The target is the DUF2845 domain-containing protein from Pseudolysobacter antarcticus.

Target sequence: MFTLSSAALADSIRIGNHLIATGDSAGHVIDLVGKPDRKSHAAKKKGETSGERWEYNRDHKTIVVTIRDGLVTTINQHAN

Starting antibody Fv, numbered sequentially along each chain: VH: QVQLQETGGGLVQPGASMKLSCKASGFSLTDYNIYWVRQRPGQGLEWVAWISHLSGDTDYNDKVKGRATITRDTSSNTAYLQMSSLTSEDTAVYYCARRRSNDVYWGQGTTVTVSS VL: DIVLTQTPLTLPVSPGQRATISCRASQSLLEYGYNDLQWYQQKPGQPPKLLVYWATKLESGVPARFSGSGSGTDFTLTIHPVEPEDFATYFCQQDDYNRYTFGGGTKLEIK

Backbone model:
Amino acid sequence: MFTLSSAALADSIRIGNHLIATGDSAGHVIDLVGKPDRKSHAAKKKGETSGERWEYNRDHKTIVVTIRDGLVTTINQHAN
Amino acid sequence: QVQLQETGGGLVQPGASMKLSCKASGFSLTDYNIYWVRQRPGQGLEWVAWISHLSGDTDYNDKVKGRATITRDTSSNTAYLQMSSLTSEDTAVYYCARRRSNDVYWGQGTTVTVSS
Amino acid sequence: DIVLTQTPLTLPVSPGQRATISCRASQSLLEYGYNDLQWYQQKPGQPPKLLVYWATKLESGVPARFSGSGSGTDFTLTIHPVEPEDFATYFCQQDDYNRYTFGGGTKLEIK
């Protein structure tokens, strides 16, 4: 089992040559940076809608974008 | 140059086990998710197993769950598929593939034949 | 798992003609305005080659005579005009949380 060495919450992040920010639509993310490398269910807290975790492994880091109601709600990154 | 080389195929008897290897060159297994996909003679493609590049999480086709194990060894840059209780339905060409977004690369495959 | 049903199983065509291959999914593949449906070409003794991703987008280096269309549950790969090198088997493929399924394939044969 592998574990991430660290993670950081962000309001925006560069994926390849493109900037992705909280509040962006999921379609916009796909248009700019393509299909996620991995898609999984996001942890669901009481009162939250269903969410998805989209992983992008780029530039020696893994970026995790959470999508809820078709919008980016959080962005985390981990060093590879 | 990107390469995925599958080895470990061959003739096996029903009920036996096998372990297939997928040696990666030109990239690190820590950068791509790895899939095993098989193709029975004259038939279509069937996903077998998947392993995450980061967490090592795995998933399996229901047809092989309980008798298949996908692993990897990042120090040797090699992924593995181990299957037990083989039947004639497991006779196939076994491919490994890597994927990142829409960047997909397939190995050339290794043939497993299960017969008495 | 999502079932992909391809028709026809065998499609005889002459070079220069149009080939149309259908793939139907057991549930909608539409996600946020995109359909996660791929088309692959496979020739004997070779691994599959990606042609189209997200139902409509051509992979780099794939000739413009290939096109994908459709949405939701019904998808089409069109080859026009068919060239001699296009005689092969074609598969649709979907990705549901890293669980892949493939259509049964359509063999494009010379008429």
């Amino acid at each position: 089992m592998f574990t991430l060495s660290s993670a950081a919450l962000a309001d925006s992040i560069r994926i390849g040559n493109h900037l992705i920010a909280t509040g962006d639509s999921a379609g916009h993310v796909i248009d700019l940076v393509g299909k996620p490398d991995r898609k999984s269910h996001a942890a669901k807290k009481k009162g939250e809608t269903s969410g998805e975790r989209w992983e992008y492994n780029r530039d020696h880091k893994t970026i995790v974008v959470t999508i809820r109601d078709g919008l980016v709600t959080t962005i985390n990154q981990h060093a590879n | 140059q990107v390469q995925l080389q599958e080895t470990g195929g061959g003739l096996v008897q029903p009920g036996a086990s096998m372990k297939l290897s997928c040696k990666a060159s030109g990239f690190s297994l820590t950068d791509y998710n790895i899939y095993w996909v098989r193709q029975r003679p004259g038939q279509g493609l069937e996903w077998v197993a998947w392993i995450s590049h980061l967490s090592g999480d795995t998933d399996y086709n229901d047809k092989v769950k309980g008798r298949a194990t996908i692993t990897r060894d990042t120090s040797s840059n090699t992924a593995y598929l181990q299957m037990s209780s083989l039947t004639s339905e497991d006779t196939a060409v076994y491919y490994c593939a890597r994927r990142r977004s829409n960047d997909v690369y397939w190995g050339q495959g290794t043939t497993v034949t299960v017969s008495s | 798992d999502i079932v992909l049903t391809q028709t026809p199983l065998t499609l005889p065509v002459s070079p220069g003609q149009r080939a149309t291959i259908s793939c139907r999914a057991s549930q909608s593949l539409l996600e946020y305005g995109y359909n996660d449906l791929q088309w692959y070409q496979q020739k004997p003794g070779q691994p599959p080659k990606l042609l189209v991703y997200w139902a409509t987008k051509l992979e780099s280096g794939v000739p413009a005579r290939f096109s994908g269309s459709g949405s939701g549950t019904d998808f089409t790969l069109t080859i026009h005009p068919v060239e001699p090198e296009d005689f092969a088997t074609y598969f649709c493929q979907q990705d549901d949380y890293n669980r892949y399924t493939f259509g049964g394939g359509t063999k494009l044969e010379i008429k």

All structures and binding changes described here are computed predictions, not measurements.

## Mutant 1: heavy-chain Arg99, light-chain Tyr97

With glutamate in place of heavy-chain Arg99 and histidine in place of light-chain Tyr97, predicted affinity is far lower than for the starting design, our first running best. Arg99 hydrogen-bonds to the target backbone at Pro36 and Asp37, while Tyr97 lies against target Lys39, Ser40 and His41 and hydrogen-bonds to Glu52. The mutant cannot be placed reliably on the target, and neither swap can be blamed alone.

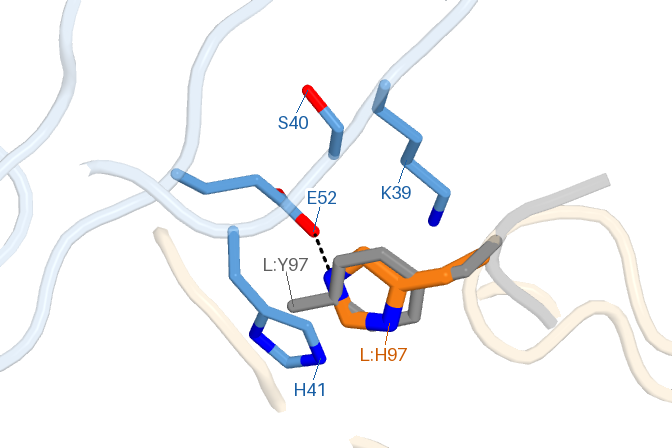
Histidine (orange) in place of light-chain Tyr97 (gray), with target Lys39, Ser40, His41 and Glu52 (blue). Dashes in these pictures mark polar contacts in a single prediction; a bond that most other predictions lack is treated as absent in the text.

## Mutant 2: light-chain Asn98

For tyrosine in place of light-chain Asn98, the prediction in two words is far worse. The asparagine only grazes target Asp37, Arg38 and Lys39, yet the mutant yields no dependable complex. There may be no room here for a ring.

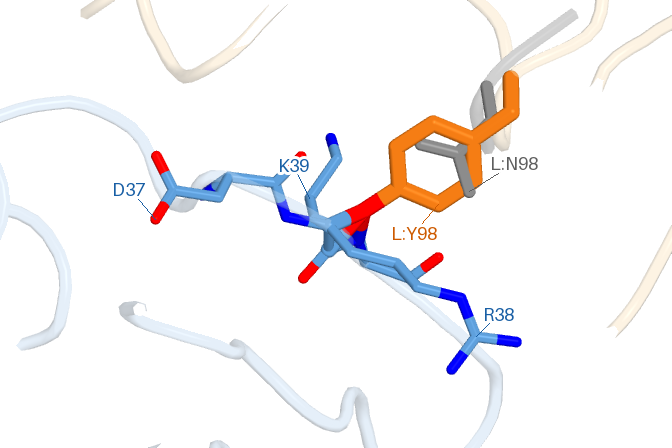
Tyrosine in place of light-chain Asn98, with target Asp37, Arg38 and Lys39.

## Mutant 3: light-chain Tyr34 and Asn98

Aspartate in place of light-chain Tyr34, with glutamine in place of light-chain Asn98, sharply reduces predicted affinity. Glutamine reaches target Arg38 and hydrogen-bonds to the Lys39 backbone, but aspartate gives up the tyrosine's contact with target Ile30, and heavy-chain contacts with Arg38 are lost too. Uncovering the hydrophobic isoleucine may be costly, though the two swaps cannot be separated.

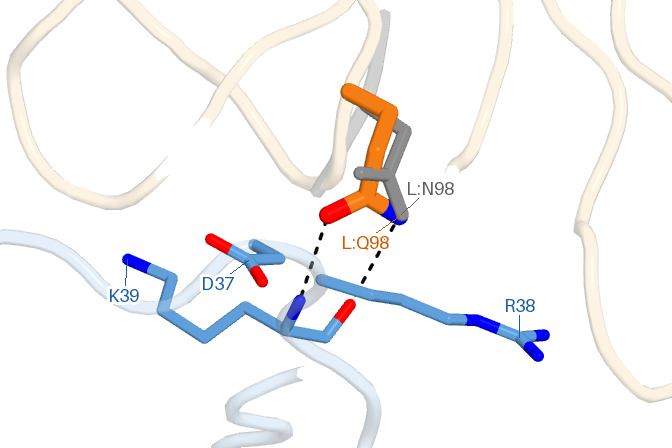
Glutamine in place of light-chain Asn98, with target Asp37, Arg38 and Lys39.

## Mutant 4: heavy-chain Trp50, light-chain Asp36

Glutamate in place of both heavy-chain Trp50 and light-chain Asp36, against the running best: predicted worse. Glu36 keeps the salt bridge to target Lys35. Glu50 trades tryptophan's packing against target Arg38 for a salt bridge, but heavy-chain Ser55 and Asp57 lose their bonds to that arginine. The new charge pair may merely displace an existing one.

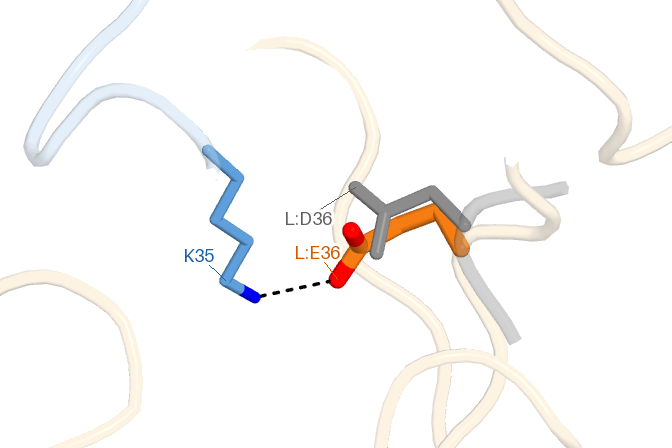
Glutamate in place of light-chain Asp36, with target Lys35.

## Mutant 5: light-chain Asp36

Tryptophan in place of light-chain Asp36 leaves the modelled hold on the target much looser. The aspartate forms a salt bridge with target Lys35, which a bulky, neutral ring cannot do. No trustworthy complex emerges, so lost charge and crowding are both possible causes.

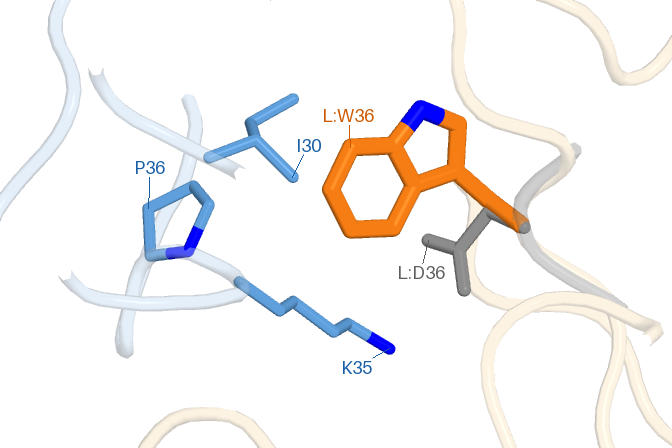
Tryptophan in place of light-chain Asp36, overlaid on the earlier design's pose, with target Ile30, Lys35 and Pro36.

## Mutant 6: light-chain Asp95

With glycine in place of light-chain Asp95, computed affinity falls far below that of the running best. Asp95 is the second acid paired with target Lys35. Glycine removes that partner and may loosen the loop, and the mutant's position on the target is uncertain.

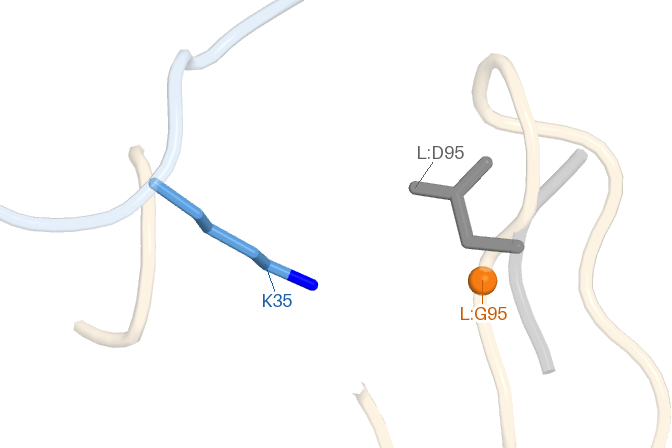
Glycine in place of light-chain Asp95, with target Lys35.

## Mutant 7: light-chain Asp36

In a word, the prediction for asparagine in place of light-chain Asp36 is worse. The salt bridge to target Lys35 becomes a hydrogen bond. Because asparagine is nearly the same size as aspartate, this suggests that the charge itself matters.

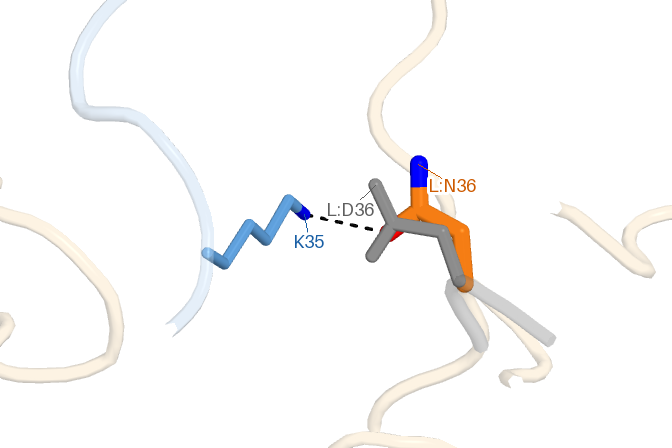
Asparagine in place of light-chain Asp36, with target Lys35.

## Mutant 8: light-chain Asp95

Glutamine in place of light-chain Asp95 greatly reduces expected affinity. As with glycine, no reliable bound arrangement is found. Glutamine is polar but cannot form a salt bridge, so target Lys35 appears to need an acid here too.

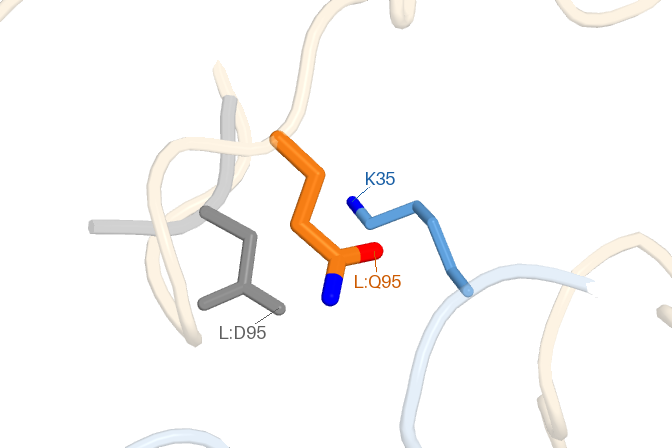
Glutamine in place of light-chain Asp95, with target Lys35.

## Mutant 9: heavy-chain Ser101

Set against the running best, tyrosine in place of heavy-chain Ser101 is computed to be worse. Serine hydrogen-bonds to the backbone of target Lys35, whereas tyrosine bonds to that of Val33 and rests against Val33 and Gly34. Meanwhile, heavy-chain Arg99 loses its bonds to the target backbone, so the larger residue probably costs its neighbour more than it adds.

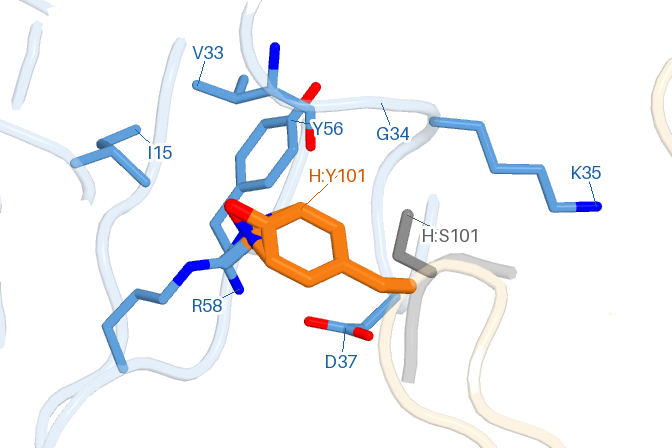
Tyrosine in place of heavy-chain Ser101, with target residues including Val33, Gly34, Lys35 and Asp37.

## Mutant 10: heavy-chain Asn33

Arginine in place of heavy-chain Asn33 leaves the predicted grip far weaker. A hydrogen bond to the backbone of target Asp37 gives way to a salt bridge with target Glu55. However, the new positive charge sits against target Arg38, which loses contacts with heavy-chain Ser55 and Asp57. Repulsion and crowding plausibly outweigh the gain.

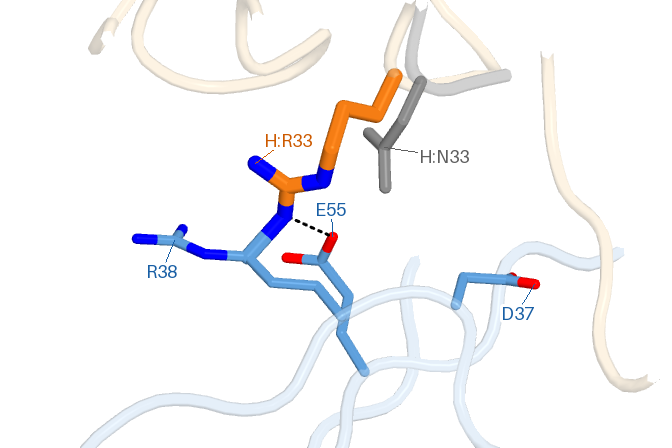
Arginine in place of heavy-chain Asn33, with target Asp37, Arg38 and Glu55.

## Mutant 11: heavy-chain Asp31

With methionine in place of heavy-chain Asp31, predicted affinity is higher, and this mutant becomes the running best. Both residues hydrogen-bond to target Asn57 through their own backbone, so the contacts do not explain the gain.

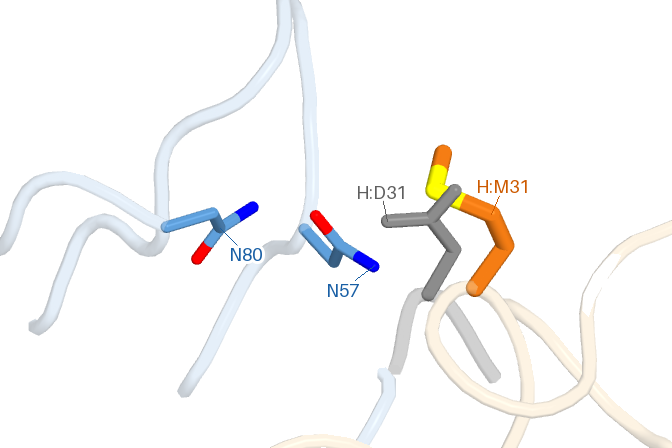
Methionine in place of heavy-chain Asp31, with target Asn57 and Asn80.

## Mutant 12: heavy-chain Arg100

The computed verdict on glutamine in place of heavy-chain Arg100 is brief: far worse. Glutamine stays against target Asp37, removes a like-charge pairing with target Arg58 and hydrogen-bonds to the Asn57 backbone. The cost may lie elsewhere, as heavy-chain His53 loses its bond to target Asn57 and heavy-chain Asn102 no longer rests against target Lys35.

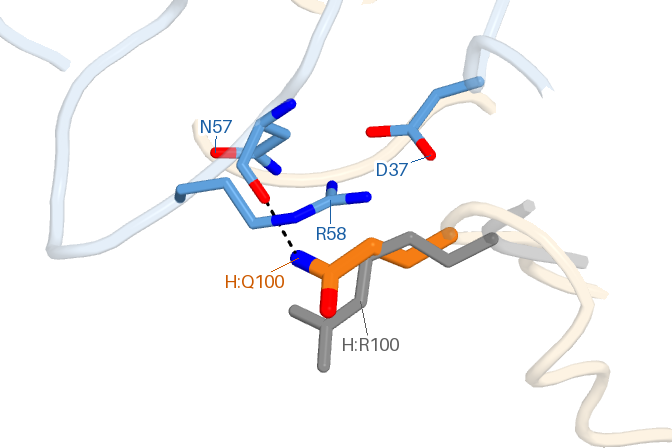
Glutamine in place of heavy-chain Arg100, with target Asp37, Asn57 and Arg58.

## Mutant 13: heavy-chain Asn33

Isoleucine in place of heavy-chain Asn33 enhances predicted affinity and joins Met31 in the running best. Isoleucine nestles against target Asp37 instead of hydrogen-bonding to its backbone. Light-chain Asn98 gains a bond to that backbone, although heavy-chain Met31 loses its own to target Asn57. Given the arginine result, a compact, uncharged side chain seems to suit this spot.

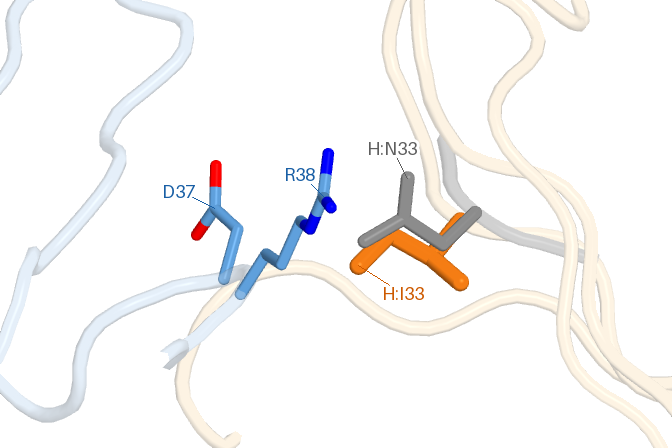
Isoleucine in place of heavy-chain Asn33, with target Asp37 and Arg38.

## Mutant 14: heavy-chain Arg100

Histidine in place of heavy-chain Arg100, versus the running best: modelled as worse. Arginine lies against target Asp37 and Arg58, while histidine hydrogen-bonds to Arg58 and the Asn57 backbone. Heavy-chain Ser101 and Asn102 both lose contacts with target Lys35. Since glutamine also cost a Lys35 contact, arginine may help position this loop.

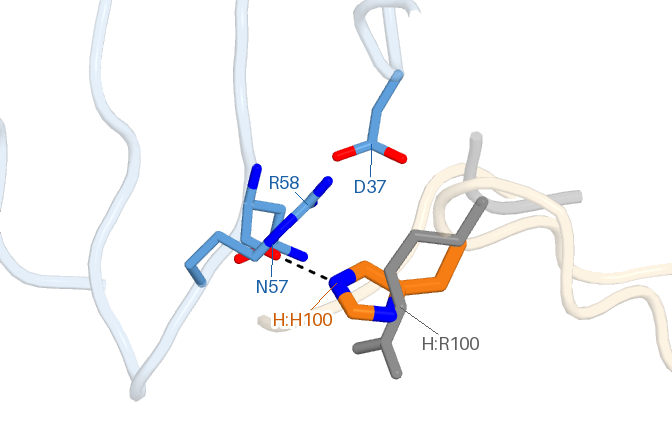
Histidine in place of heavy-chain Arg100, with target Asp37, Asn57 and Arg58.

## Mutant 15: light-chain Tyr32

Threonine in place of light-chain Tyr32 greatly loosens the expected hold. The tyrosine spans a largely hydrophobic patch of target Ala26, Trp54, Ile67 and Gly70. Threonine reaches only Ala26 and is probably too small to cover the rest.

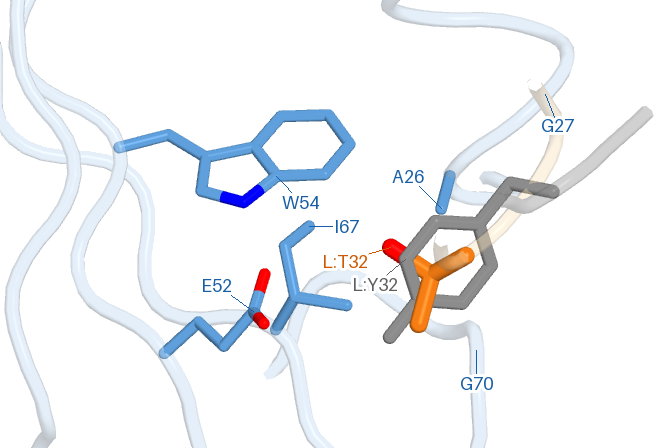
Threonine in place of light-chain Tyr32, with target residues including Ala26, Trp54, Ile67 and Gly70.

## Mutant 16: heavy-chain Ser52 and His53

With asparagine in place of heavy-chain Ser52 and phenylalanine in place of heavy-chain His53, computed affinity is higher, and both swaps enter the running best. Serine only brushes target Arg38, whereas asparagine hydrogen-bonds to target Asn57. Phenylalanine gives up histidine's contact with Asn57 and finds no lasting partner on the target. Heavy-chain Met31 regains its bond to Asn57 and settles against target Arg58 and His60. The loops may fit better overall, but neither swap can take sole credit.

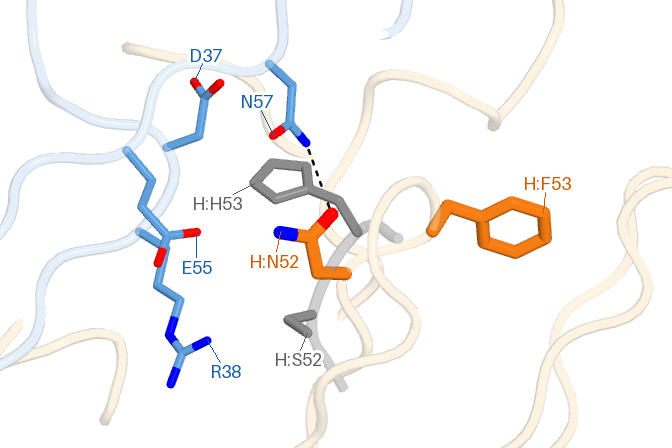
Asparagine and phenylalanine in place of heavy-chain Ser52 and His53, with target Asp37, Arg38, Glu55 and Asn57.

## Mutant 17: heavy-chain Asp57

Isoleucine in place of heavy-chain Asp57 is, in short, predicted to be about neutral, and it is not kept. It still touches target Arg38, losing both the salt bridge there and a like-charge pairing with target Glu55. Those effects may roughly cancel.

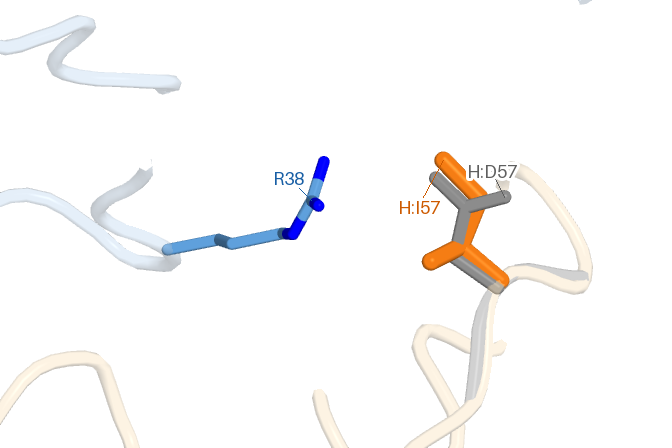
Isoleucine in place of heavy-chain Asp57, with target Arg38.

## Mutant 18: light-chain Asn98

Tyrosine in place of light-chain Asn98, now on the current running best, again sharply reduces predicted affinity. By this stage the asparagine lies against target Arg38 and hydrogen-bonds to the backbone on either side of it. The mutant has no dependable placement, consistent with a site too tight for a ring.

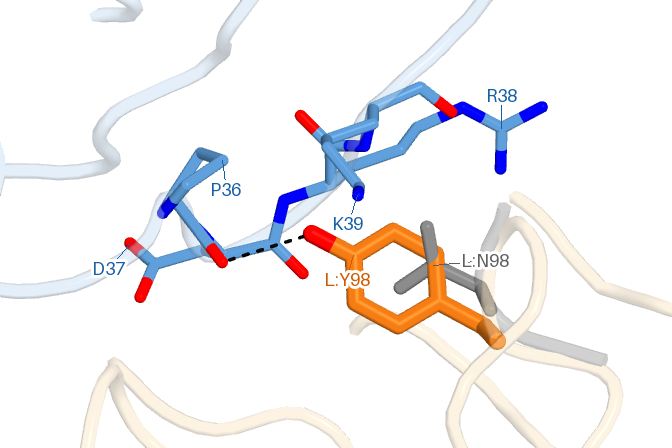
Tyrosine in place of light-chain Asn98, with target Pro36, Asp37, Arg38 and Lys39.

## The final design

The overall best carries heavy-chain Met31, Ile33, Asn52 and Phe53, with the light chain unchanged. Its interface is modelled with confidence, and it is predicted to bind far better than the starting design.

Final sequence: VH: QVQLQETGGGLVQPGASMKLSCKASGFSLTMYIIYWVRQRPGQGLEWVAWINFLSGDTDYNDKVKGRATITRDTSSNTAYLQMSSLTSEDTAVYYCARRRSNDVYWGQGTTVTVSS VL: DIVLTQTPLTLPVSPGQRATISCRASQSLLEYGYNDLQWYQQKPGQPPKLLVYWATKLESGVPARFSGSGSGTDFTLTIHPVEPEDFATYFCQQDDYNRYTFGGGTKLEIK

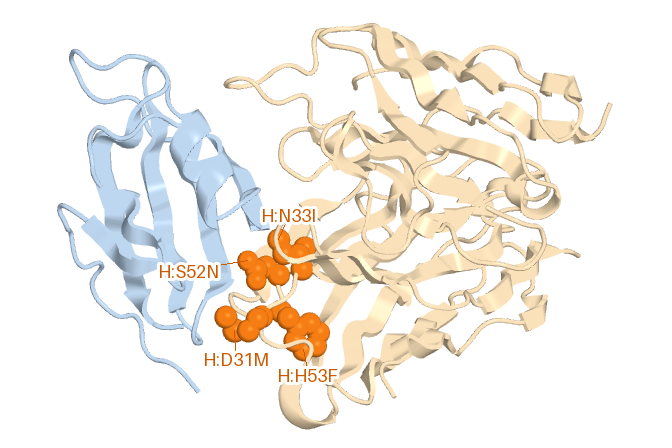
The final complex, with the target pale blue, the binder pale orange and side chains that differ from the start as orange spheres.

## What the predictions favor

On the light chain, the predictions favor acids at positions 36 and 95 around target Lys35, a large aromatic at 32 over the patch around target Trp54, and a small polar residue at 98 along the target backbone. Light-chain Tyr34 and Tyr97, like heavy-chain Trp50 and Arg99, look worth keeping, though each was changed only alongside another swap.

On the heavy chain, they favor arginine at 100, a small serine at 101, and a compact hydrophobic residue at 33 against target Asp37 and Arg38. Methionine at 31 and the Asn52 and Phe53 pair suit the region around target Asn57, while heavy-chain position 57 accepts either aspartate or isoleucine.

They argue against neutralizing the partners of target Lys35, placing a positive charge beside target Arg38, and putting bulky rings where small residues meet the target backbone. A new hydrogen bond or salt bridge is no sure gain when established contacts nearby are lost with it.